Designing a minibinder for a bacterial DUF35 domain-containing protein

The target is a DUF35 domain-containing protein from bacteria.

Target sequence: MTDRQIIHGRLQEAALKITDNFCYSCYKVVEGQYCPDCRTDDFMRHLSGVGVEYGTEWVIEHLLTTRLTPVDGEEMFEELLDECYPEVKIGEIVYSVSQVLKKMDPLYFQMGASENLQHLADDGVLYEYGGEYYQMSDLEEMLDNIESA

Starting binder: NSSSNLSEEEQEEMLDMLQGALDDIRELAEDGEFDPDSEEFIDLKKDLFDRMREAHKILERNGNKEGLRRIRALMSELVEI

The two are predicted to dock like this:
Amino acid sequence: MTDRQIIHGRLQEAALKITDNFCYSCYKVVEGQYCPDCRTDDFMRHLSGVGVEYGTEWVIEHLLTTRLTPVDGEEMFEELLDECYPEVKIGEIVYSVSQVLKKMDPLYFQMGASENLQHLADDGVLYEYGGEYYQMSDLEEMLDNIESA
Amino acid sequence: NSSSNLSEEEQEEMLDMLQGALDDIRELAEDGEFDPDSEEFIDLKKDLFDRMREAHKILERNGNKEGLRRIRALMSELVEI
């Protein structure tokens, strides 16, 4: 299993842990593995005040969007550029590389920021979900807290 | 299919009507009109829940993420009555 698959599995288990089983057919919250009335083990996830729906992905989305802050990909890319390249001097004025690139070729800057995020996610530094990127360390801390509760 | 079933405005009206129905059921429970554990009251809640499930399908088909969050919250409120 890839590292991403392992983390996604932990997110799915966290989603199950923080939600209740709700039997749609019998219209009741169920505390066991099977509905006592219809014997189903196919439950909707119920998270009080948030939602009732099949599957864990909407619960994962809720956890990520309410408990974590996505990274600022442009800010991260600015820091990378300015670490990797010397400043640009135009006459007596000194600019950082990120300032120059953002002004002269903003589309190229945006593409580079996006590619940097993708590389960091591939390396396991960030976790990508729903078009946003999260620090893996923040995500692991959230999961540790849910799992120990 | 060359058009969606509902416009964004129609989707919002649907959600508003379902919110109103939820409020009515909550009021019935609070006024003591029904025993909250009675089969009749549970059937009333299930009927509304089924209508909310149909709305959920419409919102999914139209890609309305905010509407999906709203309908899920309404369904959670109904389950807790």
């Amino acid at each position: 299993m890839t590292d991403r698959q392992i983390i996604h599995g932990r997110l799915q288990e966290a989603a199950l842990k923080i939600t209740d089983n709700f039997c749609y057919s019998c219209y009741k919250v169920v505390e066991g593995q099977y509905c006592p009335d219809c014997r189903t083990d196919d439950f909707m996830r119920h998270l009080s005040g948030v939602g009732v729906e099949y599957g864990t992905e909407w619960v994962i989305e809720h956890l990520l969007t309410t408990r974590l802050t996505p990274v600022d990909g442009e800010e991260m890319f600015e820091e990378l550029l300015d670490e990797c390249y010397p400043e640009v001097k135009i006459g007596e004025i000194v600019y950082s590389v990120s300032q120059v690139l953002k002004k002269m070729d903003p589309l190229y800057f945006q593409m580079g920021a996006s590619e940097n995020l993708q590389h960091l996610a591939d390396d396991g530094v960030l976790y990508e979900y729903g078009g946003e990127y999260y620090q893996m360390s923040d995500l692991e801390e959230m999961l540790d807290n849910i799992e120990s509760a | 299919n060359s058009s969606s079933n509902l416009s964004e405005e129609e989707q919002e009206e649907m959600l508003d009507m379902l919110q109103g129905a939820l409020d009515d059921i909550r009021e019935l429970a609070e006024d003591g009109e029904f025993d909250p554990d009675s089969e009749e009251f549970i059937d009333l809640k299930k009927d509304l829940f089924d209508r909310m499930r149909e709305a959920h399908k419409i919102l999914e088909r139209n890609g309305n993420k905010e509407g999906l969050r709203r309908i899920r919250a309404l369904m959670s409120e109904l389950v807790e009555i």

All structures and binding effects here are predictions from modelled interfaces, not measurements.

Q: The starting binder is the first template for swaps. Its Phe49, in helix 2, lies against the target's Phe22, Tyr24, Tyr27, Met44 and Val52. What impact does phenylalanine 49 to methionine have on binding strength?

A: Predicted binding strength decreases. Methionine reaches only the tyrosines, suggesting that a flexible chain covers this hydrophobic patch less well than a flat ring. The template keeps Phe49.

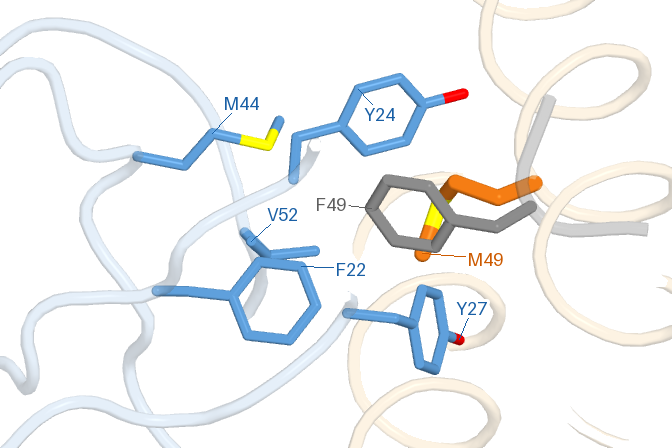
Phenylalanine 49 to methionine, with the old side chain gray, the new one orange, and the target's Phe22, Tyr24, Tyr27, Met44 and Val52 blue. Dashes in these pictures mark polar contacts in a single prediction; the text goes by what most predictions agree on, which may be fewer bonds.

Q: In the binder's helix 3, Ser76 hydrogen bonds to the target's His46 and the backbone of Leu47 and Gly49, and touches Gly51. Does binding get worse or better with serine 76 to isoleucine?

A: Much worse, most likely. Isoleucine meets the target's Gly49, Gly51 and Val52 but makes no hydrogen bonds. Its branched bulk probably fits poorly so near the target's backbone. Ser76 stays.

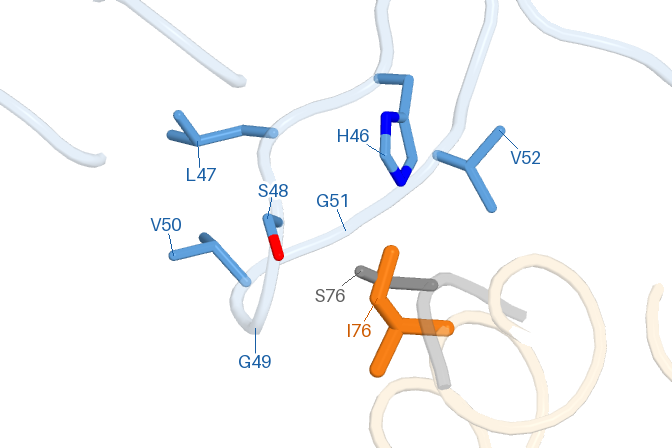
Serine 76 to isoleucine, beside target residues His46 through Val52.

Q: The binder's Arg72, a turn before Ser76, rests against the target's Glu53 and Trp58. What does arginine 72 to valine, together with serine 76 to tyrosine, do to the interaction?

A: It is predicted to loosen it greatly. Valine keeps arginine's neighbors and adds Gly51, while tyrosine spreads over the target's His46 and Ser48 through Val52. The binder's Val79 and Glu80 lose their packing with His46, perhaps crowded by the ring, though neither swap is tested alone. The template is unchanged.

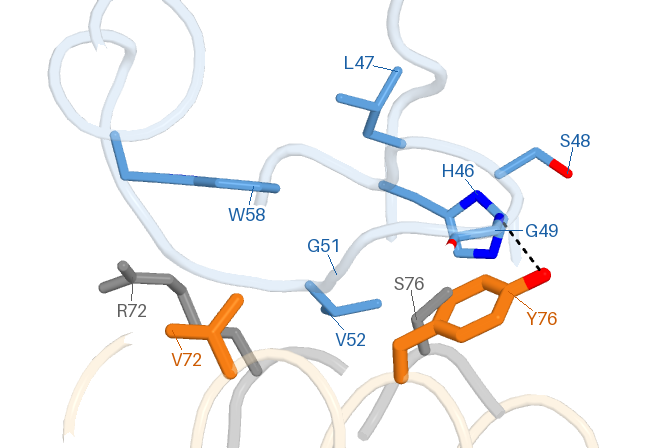
Arginine 72 to valine and serine 76 to tyrosine, near the target's His46, Gly49, Gly51 and Trp58.

Q: The binder's Asp50, in helix 2, hydrogen bonds to the target's Tyr24, and its Met75, in helix 3, touches the target's Val52. How do aspartate 50 to glutamate and methionine 75 to leucine affect binding strength?

A: Computed binding strength decreases sharply. Leucine still meets Val52, but glutamate only grazes Tyr24. The longer acid may be badly placed for the hydrogen bond, although leucine could share the blame. Both swaps are dropped.

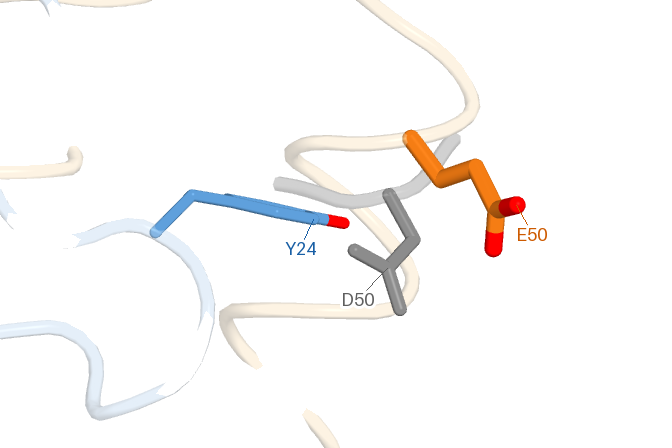
Aspartate 50 to glutamate, beside the target's Tyr24.

Q: The binder's Lys45, in helix 2, shares the target's Tyr27 with Phe49. Is binding worse or better with lysine 45 to glycine plus phenylalanine 49 to tryptophan?

A: Far worse, by prediction. The modelled binder has no reliable placement, so its contacts cannot be read. Glycine can destabilize a helix and tryptophan may overfill the patch, but these are guesses. The template stands.

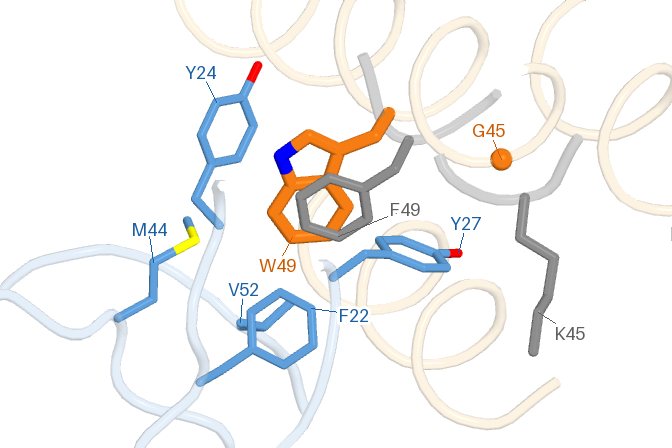
Lysine 45 to glycine and phenylalanine 49 to tryptophan, with the target's Phe22, Tyr24, Tyr27, Met44 and Val52.

Q: The backbone of the binder's Leu78, in helix 3, hydrogen bonds to the target's Tyr27. What does leucine 78 to isoleucine do to the interaction?

A: It loosens the predicted interaction. The bond survives and the binder's Val79 gains contact with Tyr27, so the contacts do not explain the loss. Isoleucine, which branches near the backbone, may suit the helix less well. Leu78 stays.

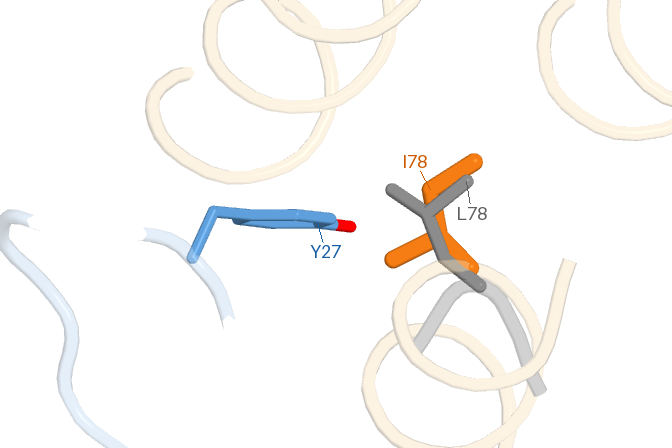
Leucine 78 to isoleucine, beside the target's Tyr27.

Q: Near the end of helix 3, the binder's Glu80 sits against the target's His46 and Ser48 and hydrogen bonds to both. What is the impact of glutamate 80 to arginine?

A: Binding strength is expected to decrease. Arginine merely brushes Ser48 and makes neither bond. Its length or positive charge may be unwelcome here, and the template retains Glu80.

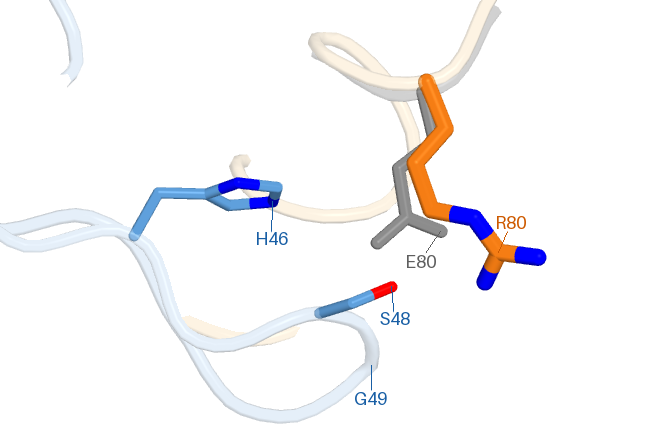
Glutamate 80 to arginine, near the target's His46, Ser48 and Gly49.

Q: The binder's Phe49 covers the hydrophobic patch, and its Leu78 backbone bonds to the target's Tyr27. Do phenylalanine 49 to isoleucine and leucine 78 to methionine make binding worse or better?

A: Much worse, most likely. Isoleucine reaches only the target's Tyr24 and Tyr27, and Met78 touches Tyr27 without the bond. The salt bridge from the binder's Arg53 to the target's Glu53 also disappears. Poorer coverage of the patch is a plausible contributor. Neither swap is kept.

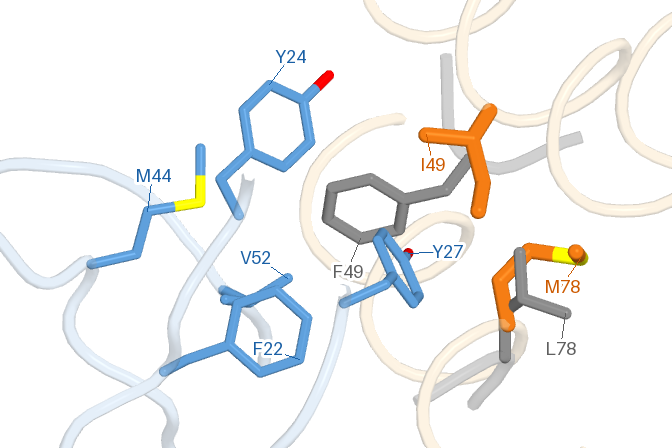
Phenylalanine 49 to isoleucine and leucine 78 to methionine, with the target's Phe22, Tyr24, Tyr27, Met44 and Val52.

Q: The binder's Ala73, in helix 3, only skims the target's Val50 and Gly51. What does alanine 73 to valine do to the interaction?

A: Nothing notable; the predicted interaction holds. Valine lightly brushes the target's Gly49 and Val50, apparently too short to settle against either. The template keeps Ala73.

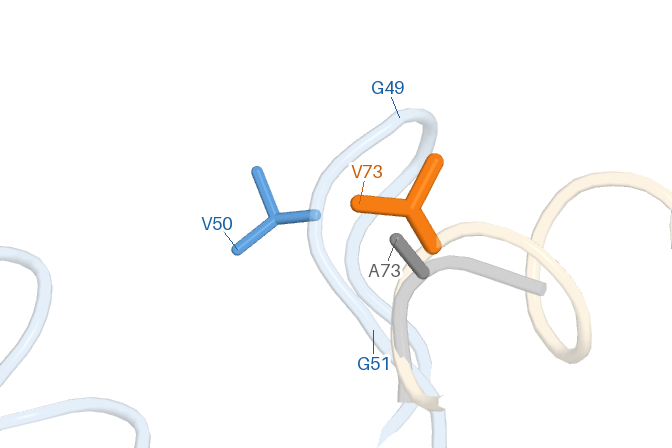
Alanine 73 to valine, near the target's Gly49, Val50 and Gly51.

Q: The binder's Arg72 lies along the target's Glu53 and Trp58. How does arginine 72 to isoleucine affect binding strength?

A: Predicted binding strength is essentially unaffected. Isoleucine keeps those contacts, adds the target's Gly51 and makes a backbone hydrogen bond with its Val52, while the binder's Ser76 and Val79 each give up some contact. Gains and losses may cancel. Arg72 stays.

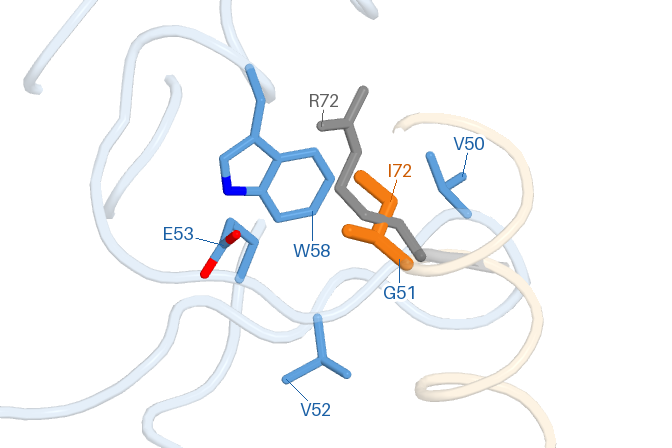
Arginine 72 to isoleucine, near the target's Gly51, Val52, Glu53 and Trp58.

Q: The binder's Glu80 hydrogen bonds to the target's His46 and Ser48. Is binding worse or better with glutamate 80 to asparagine?

A: Most likely neither. Asparagine makes only faint contact with them, so the bonds seem dispensable. Arginine's predicted penalty then probably reflects its own size or charge. The template is unchanged.

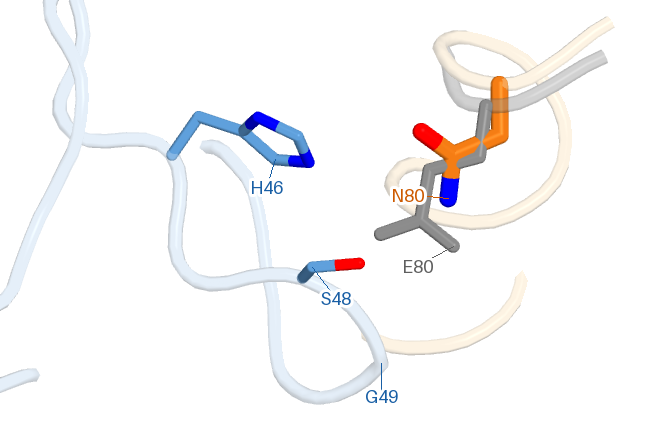
Glutamate 80 to asparagine, near the target's His46, Ser48 and Gly49.

Q: The binder's Arg72 contacts the target's Glu53 and Trp58, and its Ser76 bonds to His46 and the neighboring loop. What do arginine 72 to valine and serine 76 to asparagine do to the interaction?

A: They loosen it greatly in the model. Valine loses arginine's partners, while asparagine bonds to the backbone of the target's Leu47, Gly49 and Gly51. Those bonds do not rescue the design, perhaps because asparagine needs too much room, though valine may contribute. Both swaps are dropped.

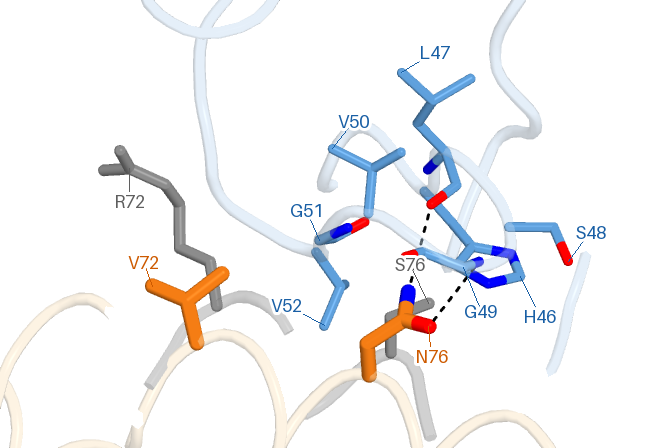
Arginine 72 to valine and serine 76 to asparagine, beside target residues His46 through Val52.

Q: The binder's Val79, in helix 3, nestles against the target's Phe22, His46 and Val52, while its Arg72 meets Glu53 and Trp58. What impact do arginine 72 to alanine and valine 79 to serine have?

A: Predicted binding strength falls steeply. Alanine loses arginine's contacts. Serine keeps Phe22 and hydrogen bonds to the target's His46 and Tyr27, but the binder's Ser76 and Glu80 lose their bonds to His46. Shrinking both side chains probably sacrifices too much packing. The template stands.

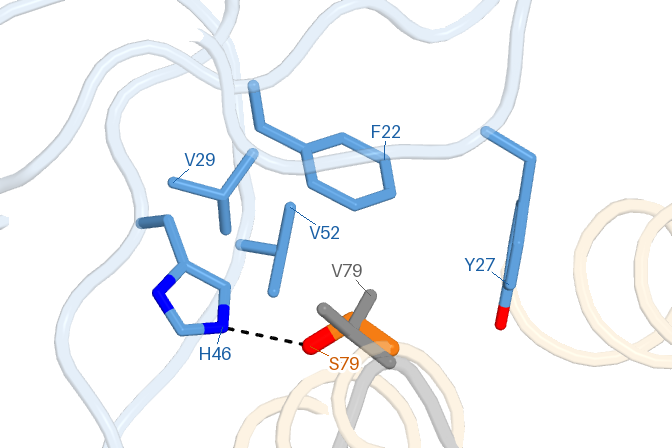
Valine 79 to serine, among the target's Phe22, Tyr27, Val29, His46 and Val52.

Q: In helix 2, the binder's Arg53 touches the target's Tyr24, Met44 and Tyr54 and forms a salt bridge with its Glu53. Does arginine 53 to valine make binding worse or better?

A: Much better, most likely. Valine touches only Tyr24, and the binder's Arg72 takes over the salt bridge, while its Ser76 lets go of the target's His46 and its Val79 leaves Val52. A compact hydrophobic residue may suit the tyrosine ring and spare Glu53 competing arginines. This design becomes the template.

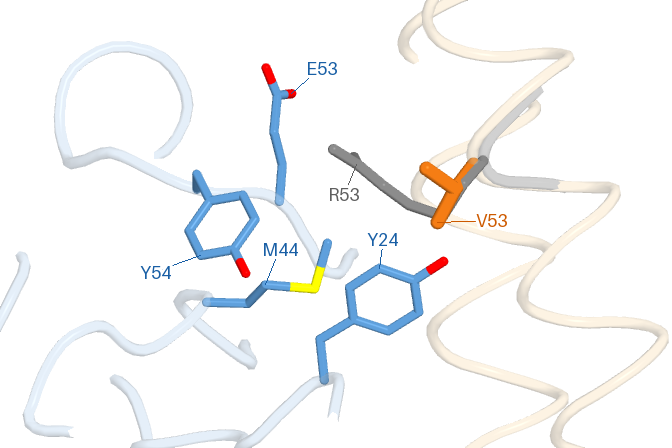
Arginine 53 to valine, near the target's Tyr24, Met44, Glu53 and Tyr54.

Q: In the Val53 template, the binder's Lys45 leans on the target's Tyr27. What does lysine 45 to arginine do to the interaction?

A: Nothing notable is predicted. Arginine makes the same contact, so either long, positive side chain seems able to lie along the ring. Lys45 stays.

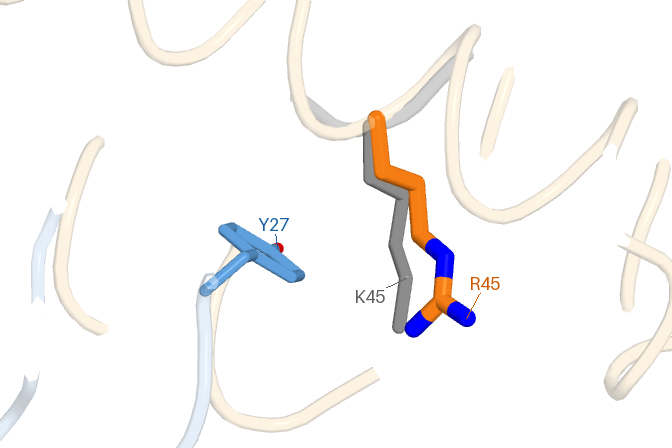
Lysine 45 to arginine, beside the target's Tyr27.

Q: The binder's Arg72 now pairs with the target's Glu53, touches Trp58 and makes a backbone hydrogen bond with Val52. How does arginine 72 to tyrosine affect binding strength?

A: Computed binding strength decreases sharply. Tyrosine meets only the target's Gly51, and the binder's His56, in helix 2, loses its own bond to Glu53. New hydrogen bonds elsewhere do not compensate. Since isoleucine was tolerated in the earlier template, the ring's shape may matter alongside the lost charge. Arg72 is retained.

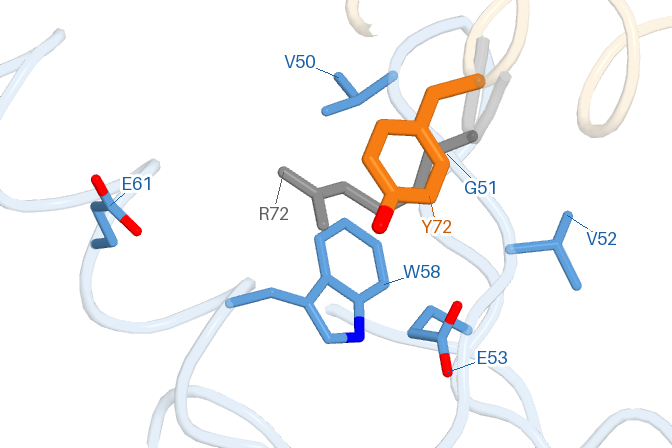
Arginine 72 to tyrosine, near the target's Gly51, Val52, Glu53 and Trp58.

Q: The binder's Ala73 skims the target's Val50 and Gly51, while its Ser76 touches Gly51 and bonds to the Gly49 backbone. Is binding worse or better with alanine 73 to leucine plus serine 76 to alanine?

A: Better, most likely. Leucine settles against Val50, and alanine stays on Gly51 without the bond. Leucine's longer reach may add hydrophobic contact while alanine preserves a close fit, but the credit cannot be divided. Both swaps join Val53 in the template.

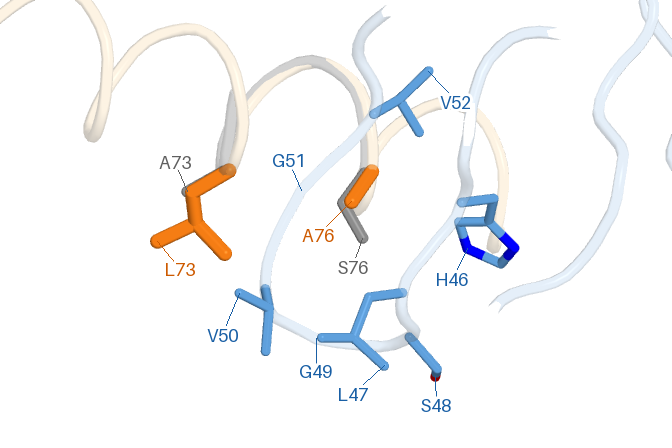
Alanine 73 to leucine and serine 76 to alanine, beside target residues His46 through Val52.

Q: In this template, the binder's Phe49 still contacts the target's Phe22, Tyr24, Tyr27, Met44 and Val52. What does phenylalanine 49 to tyrosine do to the interaction?

A: It greatly loosens the predicted interaction. Tyrosine loses Phe22 and Val52, and the binder's Arg72 loses its salt bridge. The added hydroxyl probably finds no comfortable place in the hydrophobic patch and shifts the ring. Phe49 stays.

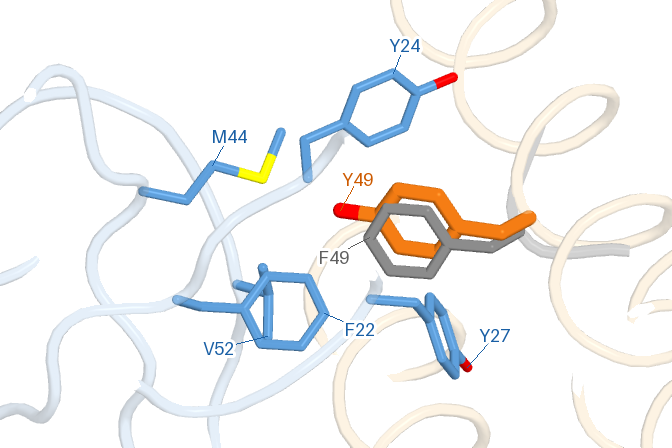
Phenylalanine 49 to tyrosine, among the target's Phe22, Tyr24, Tyr27, Met44 and Val52.

Q: Next to Phe49 and its patch, the binder's Asp50 hydrogen bonds to the target's Tyr24. What is the impact of phenylalanine 49 to valine with aspartate 50 to tryptophan?

A: Binding strength is predicted to decrease greatly. Valine reaches only the target's Tyr24 and Tyr27, and tryptophan grazes Tyr24 without bonding. Both losses plausibly matter, and neither swap is kept.

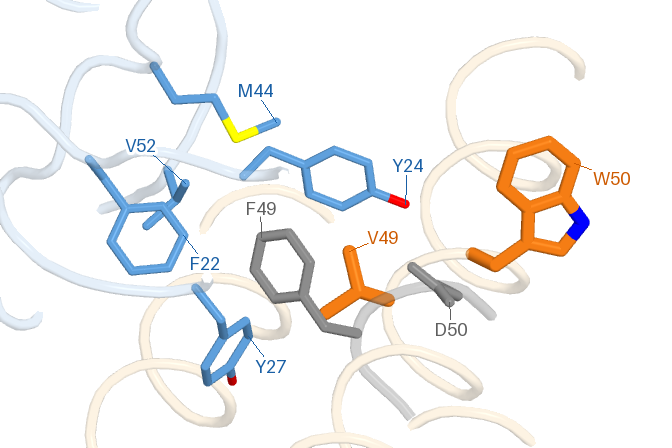
Phenylalanine 49 to valine and aspartate 50 to tryptophan, with the target's Phe22, Tyr24, Tyr27, Met44 and Val52.

The best design carries arginine 53 to valine, alanine 73 to leucine and serine 76 to alanine. It is predicted to bind far better than the starting binder, with a confidently modelled interface.

Final binder: NSSSNLSEEEQEEMLDMLQGALDDIRELAEDGEFDPDSEEFIDLKKDLFDRMVEAHKILERNGNKEGLRRIRLLMAELVEI

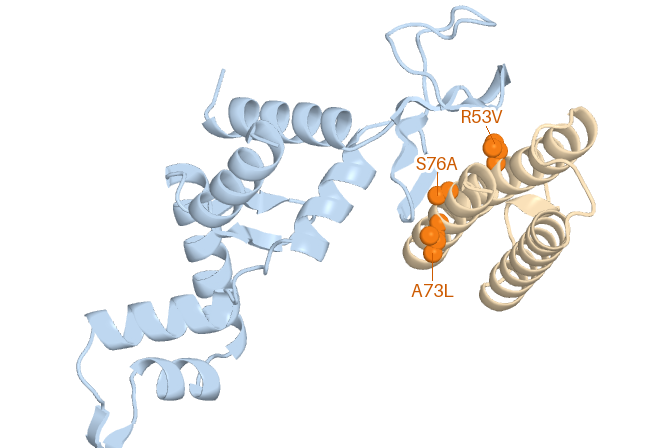
The final complex, with the target pale blue, the binder pale orange and the side chains that differ from the start as orange spheres.

Q: What does this target want from a binder?

A: On helix 2, the predictions favor phenylalanine at 49, covering the target's Phe22, Tyr24, Tyr27, Met44 and Val52. Every design that replaces it fares worse, whether the newcomer is aliphatic or another aromatic. They also favor a compact valine at 53 against the target's Tyr24, and lysine or arginine at 45 along Tyr27. Asp50 and His56 supply hydrogen bonds to the target's Tyr24 and Glu53, although neither is swapped alone.

On helix 3, they favor arginine at 72, paired with the target's Glu53, and a small residue at 76 against Gly51, best seen as alanine accompanied by Leu73 on the target's Val50. Leucine is preferred to isoleucine at 78, and valine at 79 keeps hydrophobic contact with the target's Phe22 and Tyr27. Position 80 accepts glutamate or asparagine.

The predictions discourage bulk at 76, tyrosine at 72 and arginine at 80. Overall, they seem to favor side chains that fit the available space over those that simply add contacts.